# Shaping a minibinder against a Fur-family regulator

The surface this binder covers is largely helical, with two tryptophans and a tyrosine among charged side chains and flanking loops. It belongs to a ferric uptake regulator of the Fur family from Thermodesulfobacteriota.

Target sequence: MDKNEIEERMHALLQACSDAGARLTPQRIEIFREVVESEEHPDAEMIYQRVRERLATVSLDTVYRTLWWLAGLGLVATVGPAKESTRFDANLTRHHHFVCVRCGLTRDFYSRDLDNLELPASVAAIGSIERTQVEVKGICHACAERQKSEVPASQGEPGQA

Starting 84-residue minibinder: MDVKLIVLSKDKATATVDGKTYDLTYDADDEDLTSLRLKNDKGRPVAFAFFFKNNPKKAMLAIDGFPVFHLEQSDDDKEFKLEN

The predicted pose of the binder on its target:
């Protein structure tokens, strides 16, 4: 996010706290800022390590509590399958995710075609559709480069085992 | 999905989600909210209940692996259930 988008998101935090009857504490500000400023979708432990550099007394418990509270206020979204470590995303605009299956790198991308996917009638029969979100799983460039260095080029394909 | 939160005391509540029960105990109490939580055996928080002092008929229930549930107090002042 650019500087104007970050400031707009911080105003959204102020408004959400006011609507919920909650105070805007330094811990809430810094934890939310870390999610907003991240180009990754960090989990709670990553956020904790970064926030404690500025707020040395913050606990991991406080970080978990705050992130789930922010998600409940609609300020961040949770990312990834329900059975994995939860990641947090402050980008509320319509977008899709690339996920590296080797390192877990997650990046936003945008596609109007994917926003407007035609869904089978069986999906509409389940319930009302609010949005679609596409997750593309692959191997990021950094992991691909490491794999070339560790495996002979002739064995870099799926049959290397 | 059945989602219910029963307040047992200031420091304890029981959440039921999809037939599974989560026993929540004291986490924090500040000027604007009270929170209860459940930790797993590694000490990691896996569930929270949030109660708002300026809006005491509302609560939020966050459980690892589920979206955050928005709850409202029922006719029983100890019971919170999904908002309509």
């Amino acid at each position: 996010m650019d500087k104007n988008e970050i400031e707009e998101r911080m105003h959204a935090l102020l408004q959400a706290c006011s609507d919920a009857g909650a105070r805007l504490t330094p811990q809430r500000i810094e934890i939310f800022r870390e999610v907003v400023e991240s180009e990754e979708h960090p989990d709670a432990e990553m956020i904790y390590q970064r926030v404690r550099e500025r707020l040395a007394t913050v606990s991991l418990d406080t970080v978990y509590r705050t992130l789930w509270w922010l998600a409940g206020l609609g300020l961040v979204a949770t990312v990834g399958p329900a059975k994995e470590s939860t990641r947090f995303d402050a980008n509320l605009t319509r977008h899709h995710h690339f996920v590296c299956v080797r390192c877990g790198l997650t990046r936003d991308f945008y596609s109007r075609d994917l926003d407007n996917l035609e869904l089978p009638a069986s999906v509409a029969a389940i319930g009302s559709i609010e949005r679609t979100q596409v997750e593309v799983k692959g191997i990021c460039h950094a992991c691909a480069e490491r794999q070339k260095s560790e495996v002979p080029a002739s064995q870099g394909e799926p049959g290397q085992a | 999905m059945d989602v219910k939160l029963i307040v047992l005391s200031k420091d304890k509540a029981t959440a039921t989600v999809d037939g599974k029960t989560y026993d929540l105990t004291y986490d924090a109490d500040d000027e604007d909210l009270t929170s209860l939580r459940l930790k797993n055996d590694k000490g990691r928080p896996v569930a929270f209940a949030f109660f708002f002092k300026n809006n005491p008929k509302k609560a939020m229930l966050a459980i690892d692996g589920f979206p955050v549930f928005h709850l409202e107090q029922s006719d029983d002042d100890k019971e919170f259930k999904l908002e309509n």

All structures here are computer models, and the binding effects are predicted from them, not measured. Each variant is compared with the parent sequence, meaning the best design so far.

## Variant 1: A62Y

Binder Ala62, on strand 6, rests against target Trp68. After A62Y, how well does this binder bind?

Prediction: Probably far less well than before. The model finds no reliable placement for the binder, perhaps because tyrosine cannot fit where a methyl group sat.

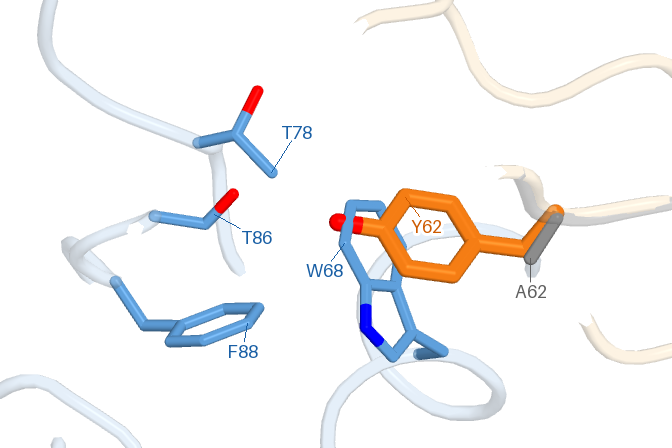
A62Y laid onto the parent's pose near target Trp68, Thr78, Thr86 and Phe88, with the old side chain gray, the new one orange and target residues blue. Throughout, dashed lines are the polar contacts of just the one model drawn; a bond that most other predictions lack is treated as absent in the text.

## Variant 2: S35T

Binder Ser35, on strand 4, only grazes target Arg65. If we make S35T, do we lose affinity?

Prediction: No, we are expected to gain it. Threonine packs against Arg65, plausibly through its extra methyl group. S35T joins the parent sequence.

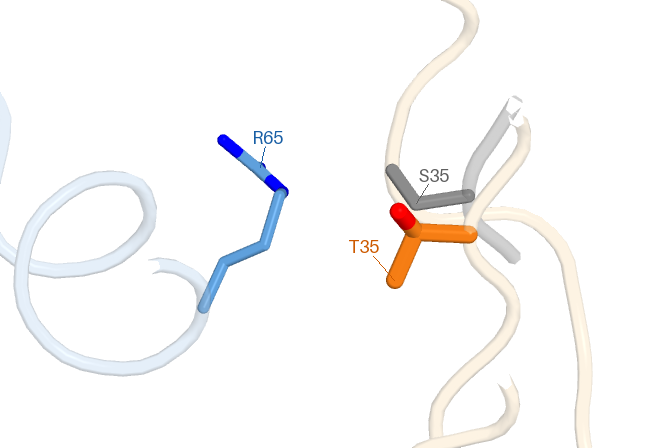
S35T beside target Arg65.

## Variant 3: T21E

Binder Thr21, on strand 3, makes no lasting contact with the target. Is there any binding benefit from T21E?

Prediction: No benefit, no harm. Glutamate does not engage the target either, which likely explains the indifference. The parent sequence stays.

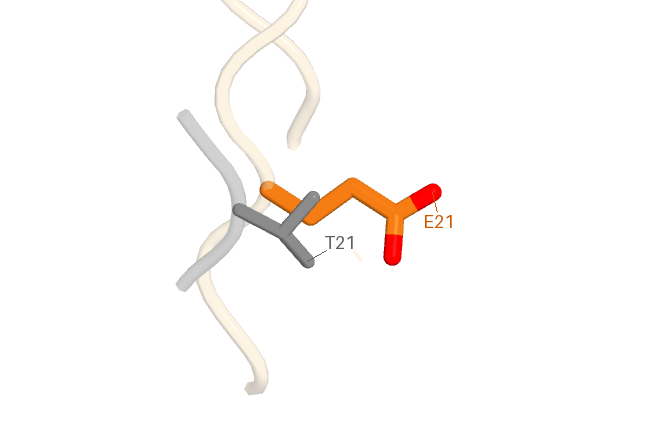
T21E, with no target residue close enough to draw.

## Variant 4: E31D+K39V+R44M

In the binder's loops, Glu31 pairs with target Arg23 and Arg44 lies against target Tyr64. On strand 4, Lys39 forms a salt bridge with target Asp61. Would E31D+K39V+R44M be preferred over the parent sequence?

Prediction: No; neither is expected to bind better. Aspartate keeps the Arg23 bridge, valine loses Asp61, and methionine only brushes Tyr64. The lost contacts may matter little, or the changes may offset one another. None is carried forward.

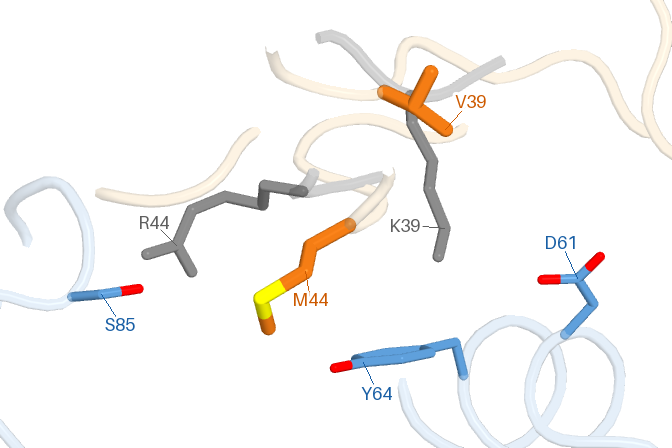
K39V+R44M with target Asp61, Tyr64 and Ser85.

## Variant 5: R37H+G65F+V68L

Binder Arg37, on strand 4, bridges to target Asp61 but sits near the like-charged target Arg65. In the binder's loops, Gly65 skims target Ala82, and Val68 meets target Ala71 and Gly72. Up, down or flat: how does R37H+G65F+V68L affect binding?

Prediction: Down, steeply. No dependable pose emerges. The bulkier loop residues may crowd the interface, but no single change can be blamed.

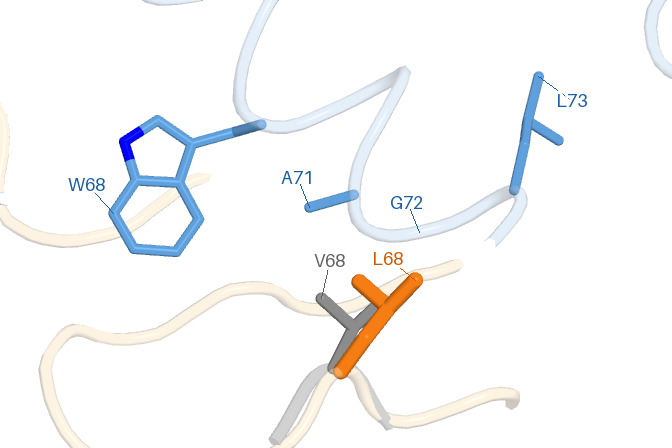
V68L laid onto the parent's pose, with target Trp68, Ala71, Gly72 and Leu73.

## Variant 6: D23N

Binder Asp23, on strand 3, has no consistent target partner. Would you keep D23N or drop it?

Prediction: Either way; modelled binding hardly shifts. Asparagine also finds no partner, so this charge seems unimportant to the interface. The parent sequence retains aspartate.

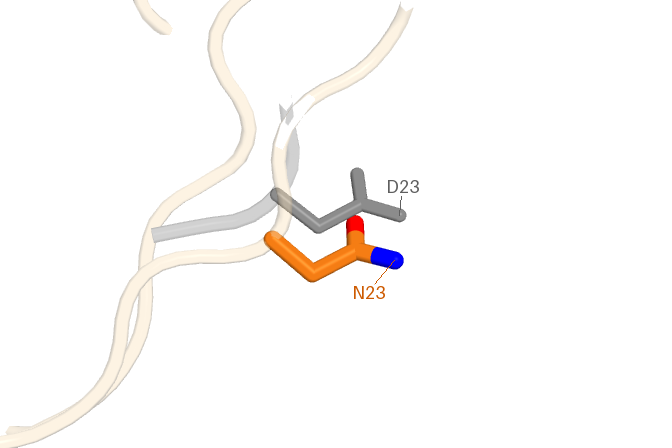
D23N, with no target residue near enough to show.

## Variant 7: Y26H

Binder Tyr26, also on strand 3, lacks a stable target contact. After Y26H, how well does this binder bind?

Prediction: Probably about as well as before. Histidine is similarly unengaged. A salt bridge appears between binder Lys42 and target Glu84 without evident benefit, and the change is not adopted.

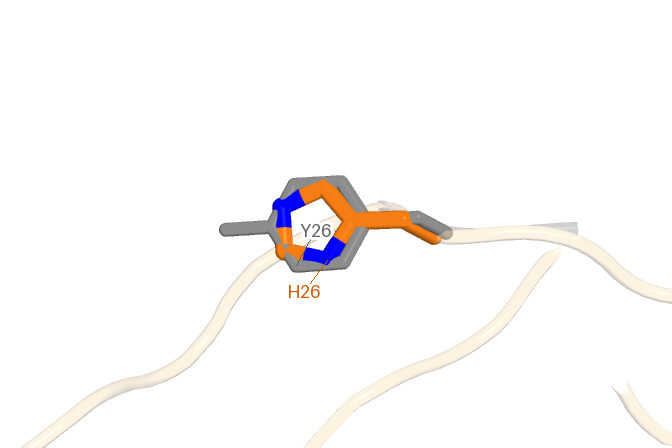
Y26H, with no target residue within drawing range.

## Variant 8: D64M

Binder Asp64, in a loop, hydrogen-bonds to target Thr86. If we make D64M, do we lose affinity?

Prediction: Yes, computed affinity falls. Methionine lies against target Trp68 and Ala82, but this nonpolar contact apparently cannot repay the lost hydrogen bond.

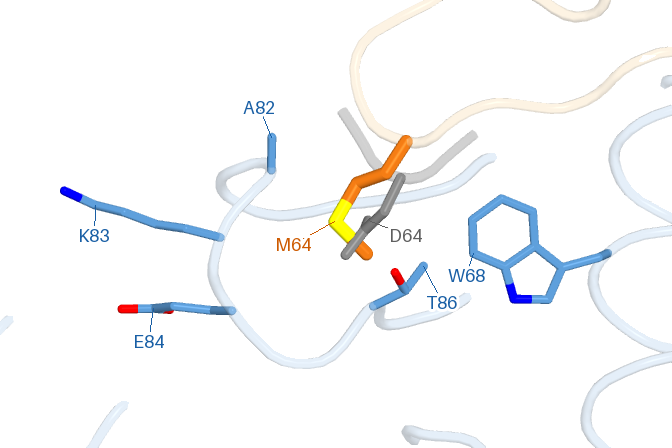
D64M among target Trp68, Ala82, Lys83, Glu84 and Thr86.

## Variant 9: R37M

Binder Arg37 faces both attraction to target Asp61 and repulsion from target Arg65. Is there any binding benefit from R37M?

Prediction: Yes, a predicted benefit. Methionine makes only faint contact with Asp61, so relieving the repulsion may be worth more than the salt bridge. Any similar relief from R37H could have been masked by its companion changes. R37M enters the parent sequence.

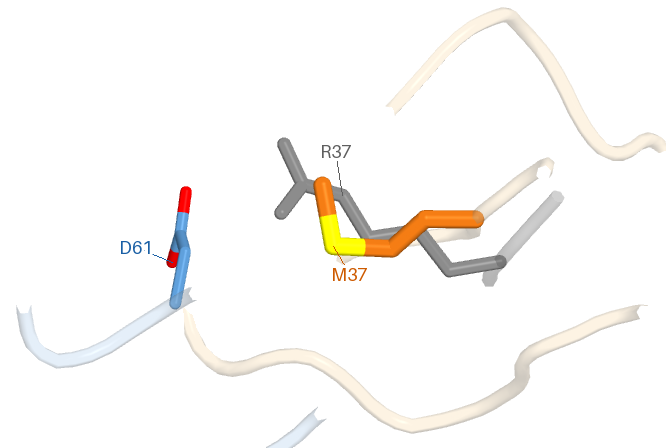
R37M near target Asp61.

## Variant 10: F48I+F52N+D64N

On binder strand 5, Phe48 spans target Tyr64, Arg65 and Trp68, while Phe52 just reaches target Trp69. Binder Asp64 bonds to target Thr86. Would F48I+F52N+D64N be preferred for engaging the target?

Prediction: No, the parent sequence is expected to bind better. Isoleucine retains only Trp68. Binder Asn52 gains a hydrogen bond to the backbone of target Ala20, while Asn64 loses the one to Thr86. The losses seem to dominate, though their shares cannot be separated here.

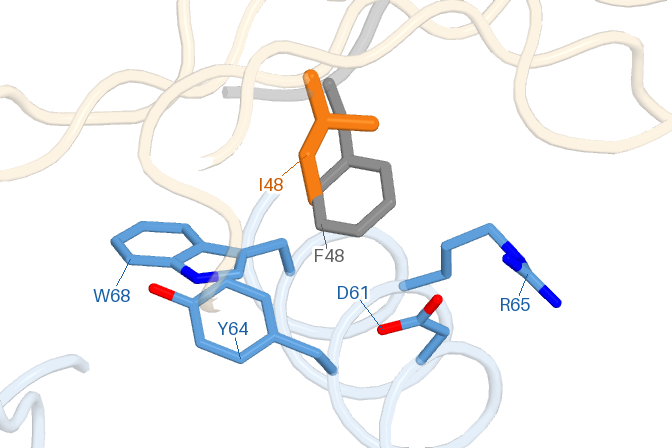
F48I with target Asp61, Tyr64, Arg65 and Trp68.

## Variant 11: F52Y+D64E+F66Y

Binder Phe52 and loop residue Phe66 lightly touch target Trp69 and Trp68, respectively, and binder Asp64 holds target Thr86. Does F52Y+D64E+F66Y send binding up, down or leave it flat?

Prediction: Up. Binder Tyr52 packs against target Ala20 and hydrogen-bonds to Trp69. The longer Glu64 keeps the Thr86 bond while reaching Trp68, and Tyr66 remains marginal. Combining polar bonds with packing probably helps, but the credit belongs to the set. All three changes carry forward.

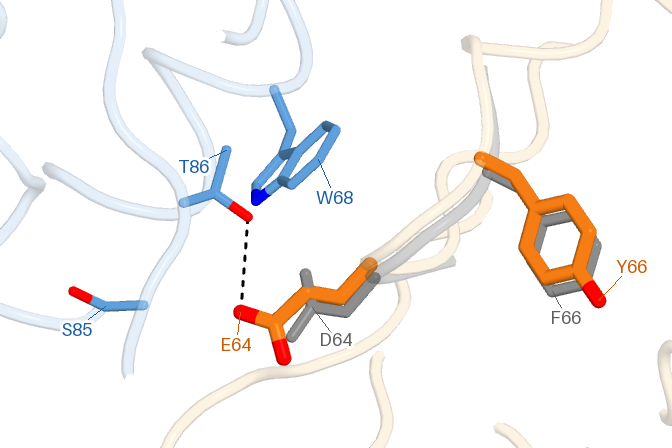
D64E+F66Y with target Trp68, Ser85 and Thr86.

## Variant 12: E64W

Binder Glu64 now engages both Trp68 and Thr86 of the target. Would you keep E64W or drop it?

Prediction: Drop it; modelled binding suffers badly. Tryptophan still meets Trp68 but forfeits the hydrogen bond, as methionine did. Binder Arg44 and Val68 also lose their packing against target Tyr64 and Trp68, suggesting that the large ring disturbs the fit.

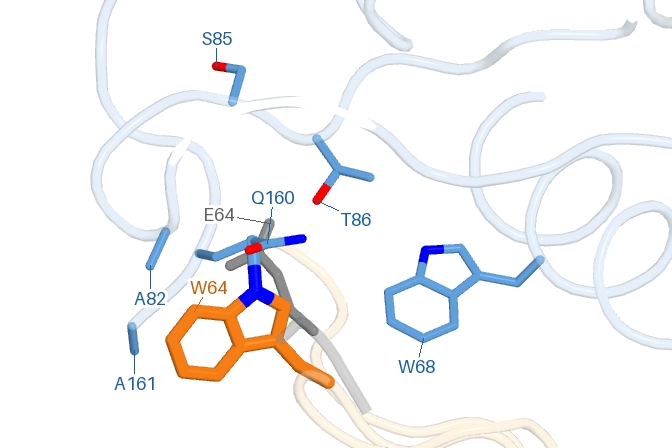
E64W near target Trp68, Ala82, Ser85 and Thr86.

## Variant 13: A28K

Binder Ala28, on strand 3, sits against target Arg65. After A28K, how well does this binder bind?

Prediction: Probably about as well as before. Lysine preserves the packing but brings positive charge near Arg65; its flexibility may soften the cost. Alanine stays.

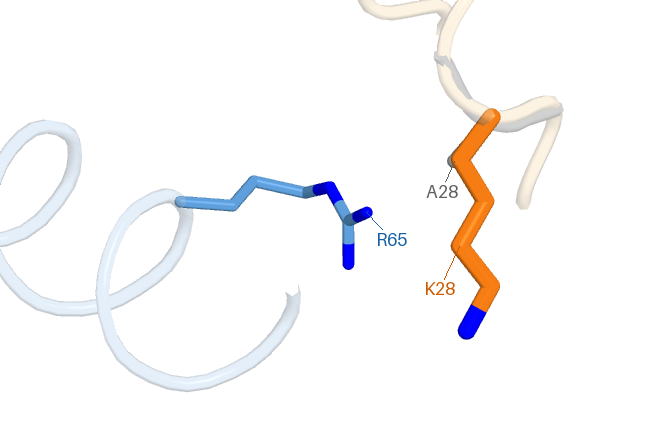
A28K beside target Arg65, with the old binder laid onto the new pose.

## Variant 14: K39E

Binder Lys39 forms a salt bridge with target Asp61. If we make K39E, do we lose affinity?

Prediction: Yes, computed affinity falls sharply. Glutamate makes no lasting contact, and binder Phe50 and Val68 lose their packing against target Arg65 and Trp68. Since valine was tolerated here in variant 4, albeit with other changes, repulsion from Asp61 is a likelier cause than the missing bridge alone.

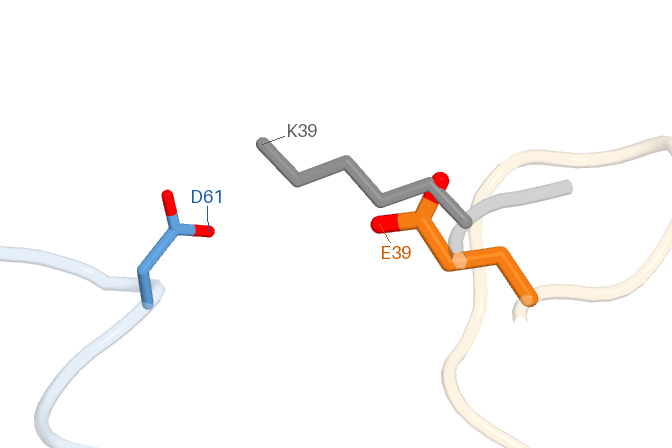
K39E near target Asp61.

## Variant 15: F48I

The ring of binder Phe48 lies across target Tyr64, Arg65 and Trp68. Is there any binding benefit from F48I alone?

Prediction: None. It is a large predicted liability. Isoleucine reaches only Trp68, and binder Glu64 loses both its contacts. The shorter, branched side chain apparently cannot replace a broad ring, consistent with variant 10.

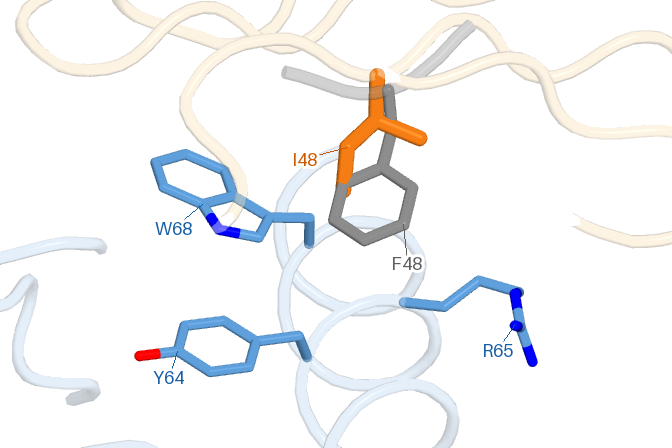
F48I with target Tyr64, Arg65 and Trp68.

## What this target wants

The best design is variant 11, which carries S35T+R37M+F52Y+D64E+F66Y. Its interface is modelled with confidence, and it is predicted to bind far better than the start.

Final sequence: MDVKLIVLSKDKATATVDGKTYDLTYDADDEDLTTLMLKNDKGRPVAFAFFYKNNPKKAMLAIEGYPVFHLEQSDDDKEFKLEN

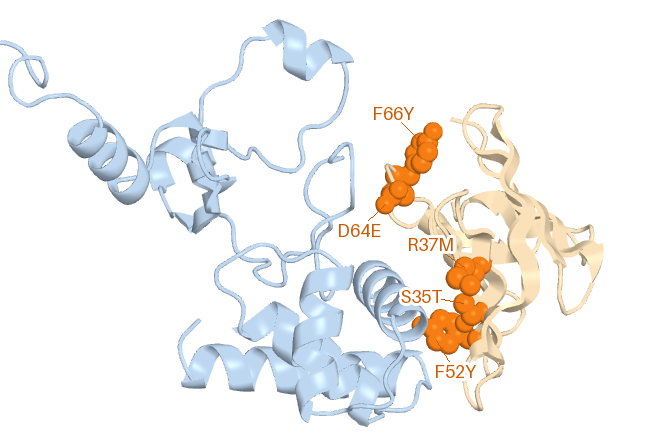
The final complex, with the target pale blue, the binder pale orange and side chains that differ from the start as orange spheres.

The predictions favor a binder that covers target Tyr64, Arg65, Trp68 and Trp69 with the aromatic rings of Phe48 and Phe50, although only Phe48 was varied. Alongside them, they favor a small Ala62, a threonine at binder position 35 and an uncharged methionine at 37.

Binder Tyr52 and Glu64, favored as a set with Tyr66, each combine packing with a hydrogen bond, to target Trp69 and Thr86 respectively. Complementary charges complete the modelled interface: binder Asp27, Glu31 and Asp32 pair with target Arg65, Arg23 and Arg28, and binder Lys39 with target Asp61.

The predictions discourage a bulky ring at binder position 62, a shorter branched side chain at 48, negative charge at 39, and replacements at 64 that give up the hydrogen bond. The changes tried at 21, 23 and 26, which lack steady target contacts, offer no predicted gain.